# Mutations at the interface of a minibinder and a Fur family regulator

The target was a Fur family transcriptional regulator from Mycobacterium interjectum, possibly a single domain of it: MPSVARYAERLRSADLRVTRPRIAVLHSVHLNPHADTETIIEAVRACLPDVSRQAVYDILHALTDVGLLRRVQPPGSVARYETRVGDNHHHMVCRSCGAIADVDCAVGASPCLT

The starting design was a minibinder of 76 residues: PSFEFKYQPQKGNDDDHATYKMTAGDKEIDIYGKDLTLKQLLLDIPDIEEKLKLFDPKNAKKMAKEMKKKIKKQLQ

Modelled complex:
Amino acid sequence: MPSVARYAERLRSADLRVTRPRIAVLHSVHLNPHADTETIIEAVRACLPDVSRQAVYDILHALTDVGLLRRVQPPGSVARYETRVGDNHHHMVCRSCGAIADVDCAVGASPCLT
Amino acid sequence: PSFEFKYQPQKGNDDDHATYKMTAGDKEIDIYGKDLTLKQLLLDIPDIEEKLKLFDPKNAKKMAKEMKKKIKKQLQ
Repeated sequence: MPSVARYAERLRSADLRVTRPRIAVLHSVHLNPHADTETIIEAVRACLPDVSRQAVYDILHALTDVGLLRRVQPPGSVARYETRVGDNHHHMVCRSCGAIADVDCAVGASPCLT
Repeated sequence: PSFEFKYQPQKGNDDDHATYKMTAGDKEIDIYGKDLTLKQLLLDIPDIEEKLKLFDPKNAKKMAKEMKKKIKKQLQ
């Protein structure tokens, strides 16, 4: 399990200030791969009740923009997030139940793309 | 179970992604990825079969077999 120090290091390497809400978002996504935004908001607010829903949205966008998170949103589906950013894997999504799985690229370890 | 290809361009975000739709029993499943071609999808079938077992263990092998057959036909 990544420690708080490892989350803080990732934030600093991306030139982001280390804040408790940003660490909480990274940790929540790490524990809940492919979670949707509402699940992440609930997890963050369970630990940090004073953090607004809008703050969590803004953090998710910022962390995605700097490459610390990857957003996955097939057409007609909600946005989902993951911390696995170092390769170009694909996703299998069940539209009826919302389950999602990673599909690894068959042509090699690094990188299929990205 | 059935398999069909339906490309759906992403509006705004993810415009370099492809979606391949299929159904198996009562489950509707998308395979979604950046720059995902039919050739890459064919190569990925063994991993896709394993992941289909998580969604529909009874039909996963049949779905992967039908998927492989339809992809090969389209690539001819």

The site centred on the target strand running from H90 to C94. The binder's third strand paired with it through backbone hydrogen bonds to H91, V93 and the adjoining R95, and also reached the target's V72–P75 segment. The binder's first helix lay over target M92 and the stretch from A99 to A106.

All structures and binding outcomes described here were computed, not measured. Each mutant was made from, and compared with, the best design up to that point, called the reference. Mutations always refer to the binder.

## D47E

Binder D47, in the helix, hydrogen-bonded to the backbone of target D104, close to that residue's negative charge. The predicted affinity after D47E was compromised, and the starting design remained the reference. The mutant could not be placed reliably on the target. The longer side chain may have disturbed the hydrogen bond without relieving the repulsion.

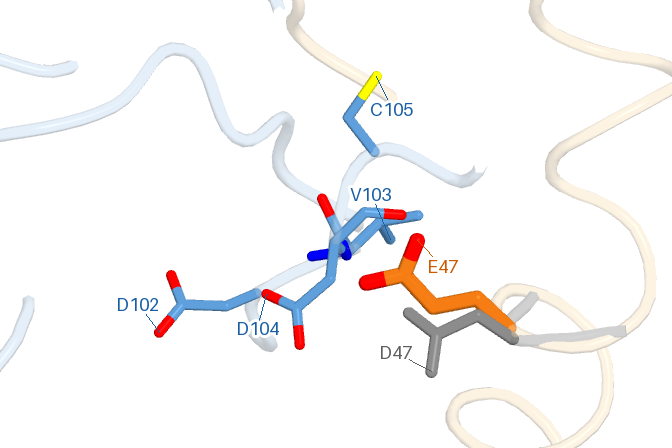
D47E, laid onto the reference pose beside target D102–C105, with the old side chain gray, the new one orange and target residues blue. Only one of the repeated predictions is pictured each time, with dashes for its possible hydrogen bonds; the text follows the consensus of the predictions, so the two can differ.

## E28K/D30E/L36S/D47K

Binder E28 and D30 both formed salt bridges with target R95, while L36 rested against target H90 and D47 bonded to target D104. When the four mutations were introduced, modelled binding weakened, and they were dropped. No dependable complex emerged. Placing lysine beside the positive R95 was a plausible cost, although its effect was not isolated.

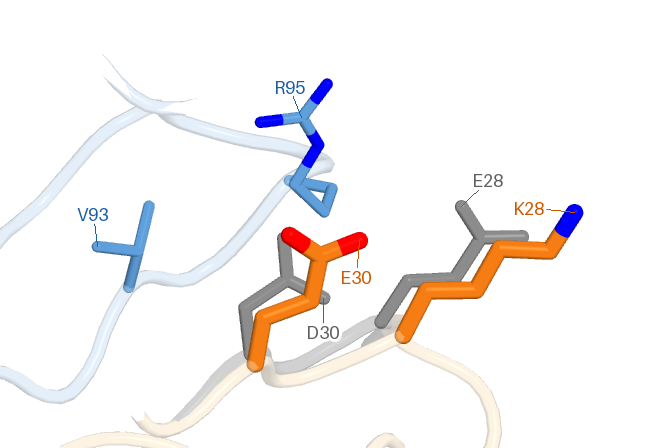
D30E and E28K beside target V93 and R95.

## E28H/D30E/L36M/L52A

This mutant altered the same two partners of target R95 and the leucine against target H90, together with binder L52, which touched target M92. Following these mutations, the binder was expected to bind more weakly, so the reference stood. The new arrangement was uncertain. Losing a charge near R95 and trimming the nonpolar cover over M92 could both have contributed.

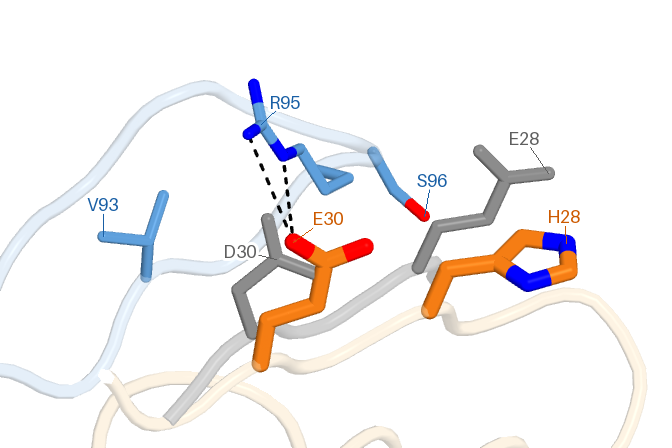
D30E and E28H with target V93, R95 and S96.

## D30Y/D47E

Binder D30 paired with the backbone of target V93 and formed a salt bridge with R95, and D47 bonded to target D104. Per the model, binding after D30Y/D47E moved downward, and the reference was unchanged. The mutant's contacts could not be established. D47E had already been unfavorable alone, and tyrosine could not supply the salt bridge.

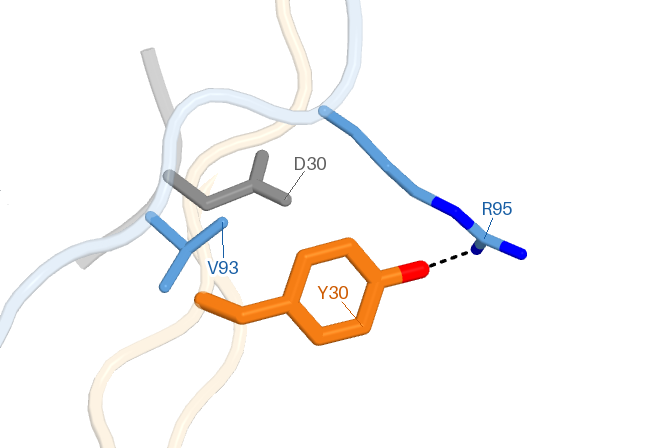
The D30Y mutation of the double mutant, near target V93 and R95.

## D30Y

Here binder D30, the partner of target V93 and R95, was replaced on its own. Predicted affinity for D30Y was reduced, and the mutant was set aside. Its position on the target was again unresolved. The result suggested that, in the starting background, an aromatic ring did not make up for the lost charge pair.

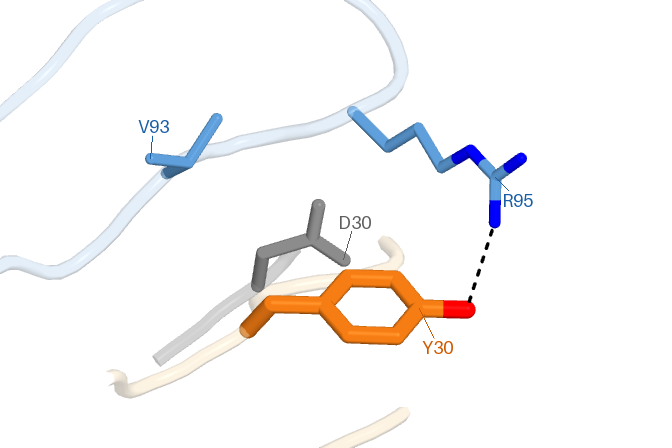
D30Y alone, with target V93 and R95.

## E28R/K34Y/D44W/K51Y

Binder E28 paired with target R95, the K34 backbone bonded to target N88, and D44 bonded to the backbone of target A106. Binder K51 lay across target M92 and A101 and bonded to the D102 backbone. With these mutations in the reference, computed binding weakened, and none was kept. No trustworthy pose was obtained. Repulsion from R95, lost side-chain hydrogen bonds and crowding by the rings were all possible causes.

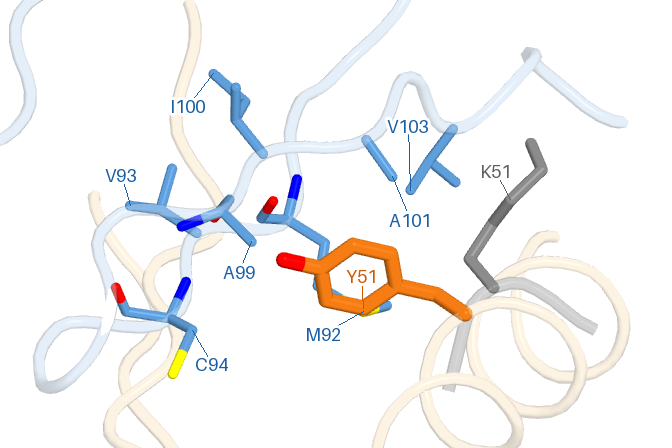
K51Y, laid onto the reference pose among target M92, A99, A101 and V103.

## N13K/D30Y/Y32M/D47E

Binder N13 grazed target R71, and Y32 spread over target V72–P75, with hydrogen bonds to the Q73 and H91 backbones. Binder D30 and D47 still engaged target R95 and D104, respectively. Following the four mutations, the binder was predicted to bind more strongly, and it became the reference.

Y30 lay against target P75 and R95, M32 covered target V72–P74, and both kept their strand pairing. E47 met target V103, while K13 only brushed target Q73. Because D30Y/D47E had been unfavorable, the difference lay in N13K, Y32M or both. One reading was that the slimmer methionine freed P75 for the new tyrosine.

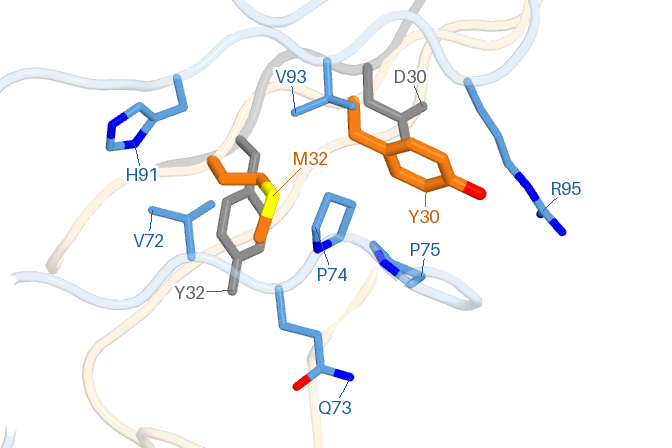
Y32M and D30Y with target V72–P75, H91, V93 and R95.

## E28L/E47M

In the new reference, binder E28 lay against target R95, with its backbone bonded to R95 and S96. E47 touched target V103 near D104. Modelled binding after E28L/E47M moved sharply downward, and the pair was discarded. Without a reliable pose the cause was unclear, although removing the remaining acid beside R95 was a candidate.

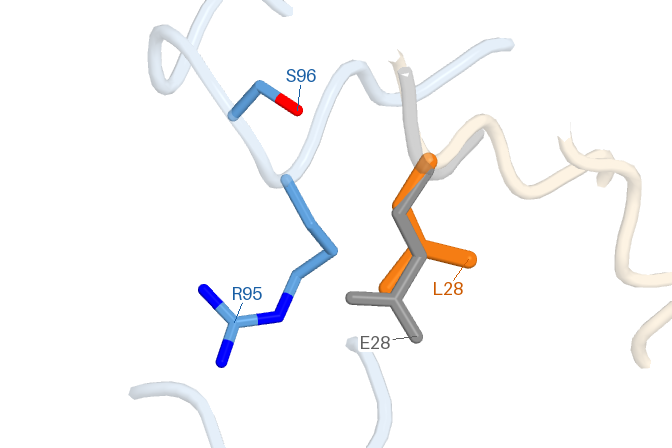
E28L beside target R95 and S96.

## E28P/E47Q/L52M/F55W

Binder E28 paired with target R95, E47 touched target V103 and L52 touched target M92. Binder F55 sat among target M92, C94, A99 and A101. Predicted affinity for this mutant was severely compromised, and the reference stood. The complex was poorly defined. Proline lacks an amide hydrogen and could have disrupted the strand pairing, while tryptophan may have been too large for its patch.

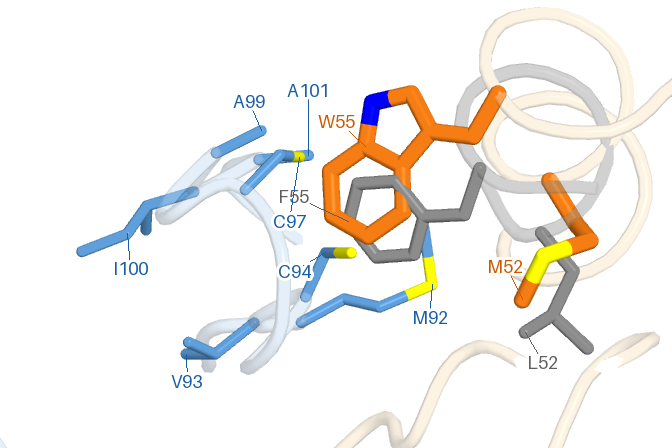
F55W and L52M with target M92, C94, A99 and A101.

## Q10A/K13S/I29G/F55N

Binder Q10 and K13 made only glancing contacts around target Q73, whereas I29 touched target C94 and F55 covered the patch around target M92. When these mutations were introduced, expected binding was greatly weakened, and they were not retained. No convincing placement was found. Stripping two hydrophobic side chains from the interface seemed a likelier cause than the loop changes.

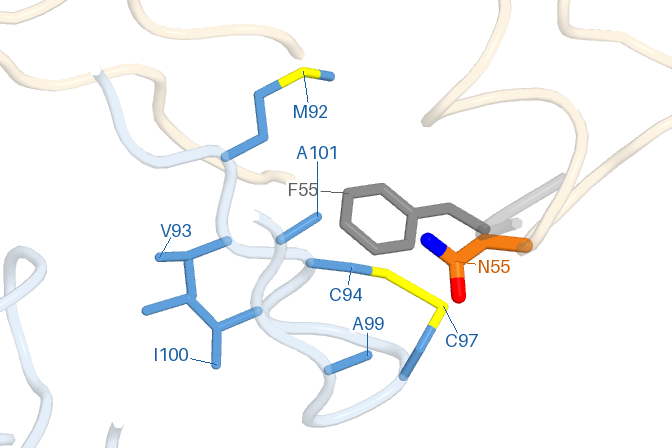
F55N, laid onto the reference pose near target M92, C94, A99 and A101.

## E28S

Binder E28, alongside target R95 and bonded through its backbone to R95 and S96, was now changed alone. Following E28S, the binder was predicted to bind far more weakly, so glutamate stayed.

Serine kept the backbone pairing and contact with R95 but lost the bond to S96, and binder I29 shifted from target C94 to M92. These modest changes did not readily explain so large a loss. Attraction between glutamate and R95 may have mattered, which would fit the poor showing of every mutant that removed this acid.

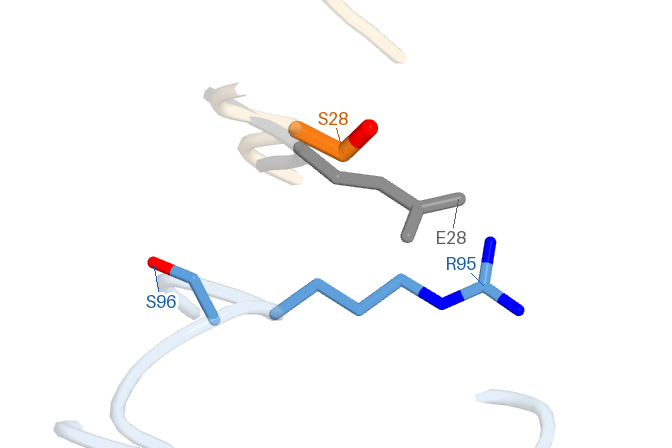
E28S beside target R95 and S96.

## I29F

Binder I29, on the pairing strand, touched target C94. Per the model, binding after I29F moved upward, and the mutant became the reference.

Phenylalanine kept the C94 contact. Binder Y30 gained contact with target V93, and binder Q40 with target C112, while the E28 bond to target S96 and the I31 contact with target M92 were lost. The larger ring probably filled the nonpolar space beside the target strand more completely.

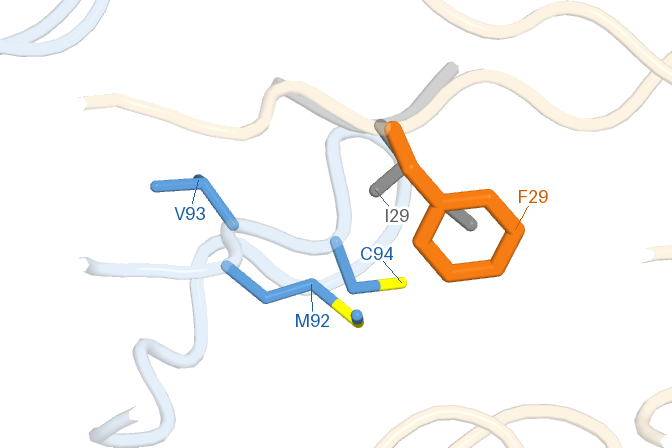
I29F with target M92, V93 and C94.

## H17E/T19V

On the binder's second strand, H17 had no persistent partner and T19 rested on target P75. Predicted affinity for H17E/T19V was improved, and both mutations were carried forward.

V19 stayed on P75, and E17 made a marginal contact with target R70. Valine may have suited the nonpolar proline ring better than threonine did, and glutamate may have attracted the arginine. The two effects were not separated.

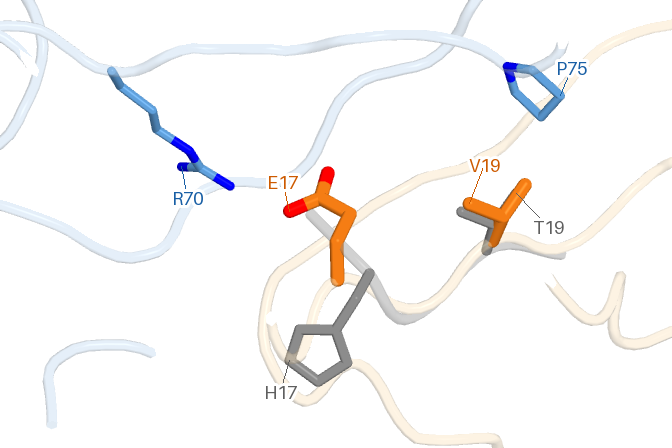
H17E and T19V with target R70 and P75.

## F29I/L43E

Binder F29 now touched both M92 and C94 of the target, and L43 skimmed target A106 and A109. When F29I/L43E was introduced, computed binding was much weakened, and the reference was kept.

I29 reached C94 but not M92, and E43 remained loosely beside the alanines. Binder Y30 lost its packing with target V93, D44 its bond to target H90, and E47 its packing with target D104. Undoing I29F probably explained part of the loss, and a charge beside nonpolar residues may have added to it.

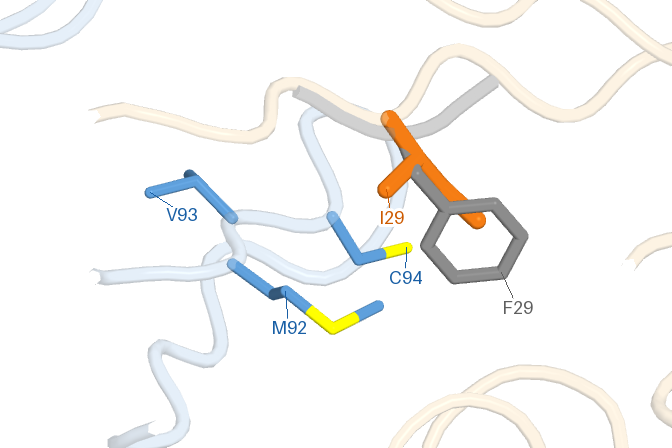
F29I with target M92, V93 and C94.

## Q10H/F29M/I31H/L52K

Binder F29 and L52 both lay against target M92, with F29 also reaching C94. Binder I31 lightly touched target H91 and M92, and Q10 grazed target P75. Following these mutations, the binder was expected to bind far more weakly, and the mutant was dropped. Its bound geometry was undetermined. Polar and charged side chains around M92 plausibly spoiled the hydrophobic cluster.

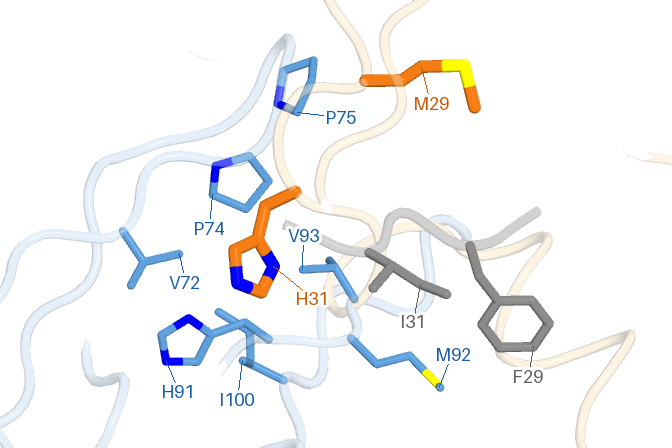
F29M and I31H, laid onto the reference pose near target P75, H91, M92 and V93.

## D15P/D44M

Binder D15 lay in a loop with no lasting target contact, while D44 hydrogen-bonded to target H90 and the A106 backbone. Modelled binding after D15P/D44M moved steeply downward, and neither mutation was kept.

P15 likewise found no steady partner. M44 touched target H90, V103 and C105 but made neither hydrogen bond. Binder L43 gained contact with target V107, whereas Y30 lost packing with target V93, and I48 with target M92. Nonpolar contact apparently did not replace the aspartate's directional bonds, though an effect of proline on the loop could not be excluded.

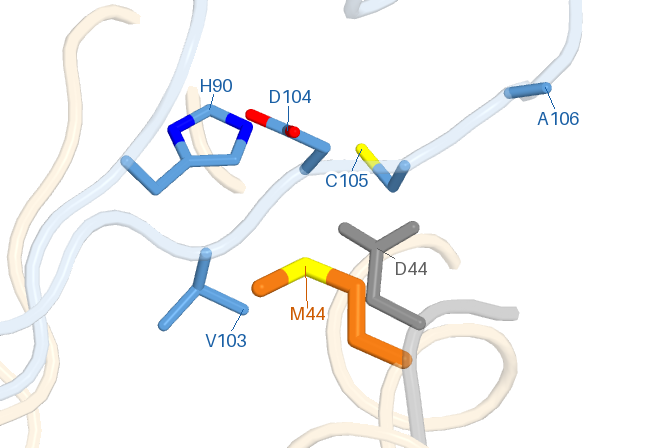
D44M with target H90 and V103–A106.

## The resulting design

The best design overall had this sequence: PSFEFKYQPQKGKDDDEAVYKMTAGDKEFYIMGKDLTLKQLLLDIPEIEEKLKLFDPKNAKKMAKEMKKKIKKQLQ

It carried N13K/H17E/T19V/I29F/D30Y/Y32M/D47E and was predicted to bind far better than the starting design, with a confidently modelled interface.

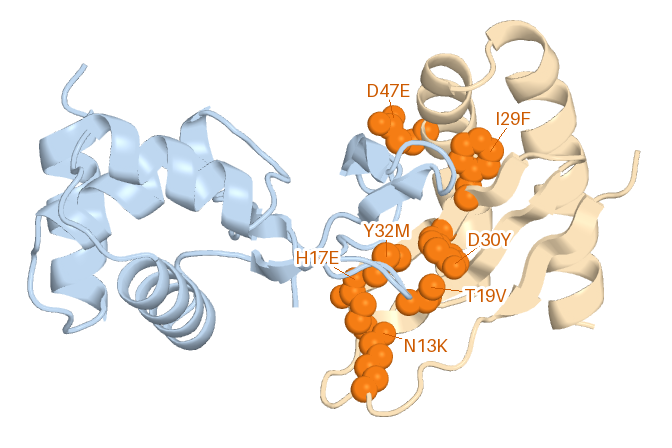
The whole final complex, with the target pale blue, the binder pale orange and side chains that differ from the start as orange spheres.

## What this target asked of a binder

The predictions favored a strand that paired with target R95, V93 and H91 through the backbone at binder positions 28, 30 and 32. Position 28 did best with glutamate, which formed a salt bridge with R95 in the final design. Tyrosine at 30 and glutamate at 47 were favored only in company with M32 and K13, so their value depended on context. Valine at 19, over target P75, was favored jointly with glutamate at 17, near target R70.

Around target M92 and C94, the predictions favored a hydrophobic cluster of binder F29, I48, L52 and F55, with phenylalanine preferred to isoleucine at 29. Polar anchors flanked it, with binder D44 bonding to target H90 and A106, and binder K51 to target D102.

The predictions disfavored removing the acid at 28. They also went against mutants that put small or polar residues into the cluster, or exchanged the aspartate at 44 for nonpolar bulk, although those changes were always accompanied by others.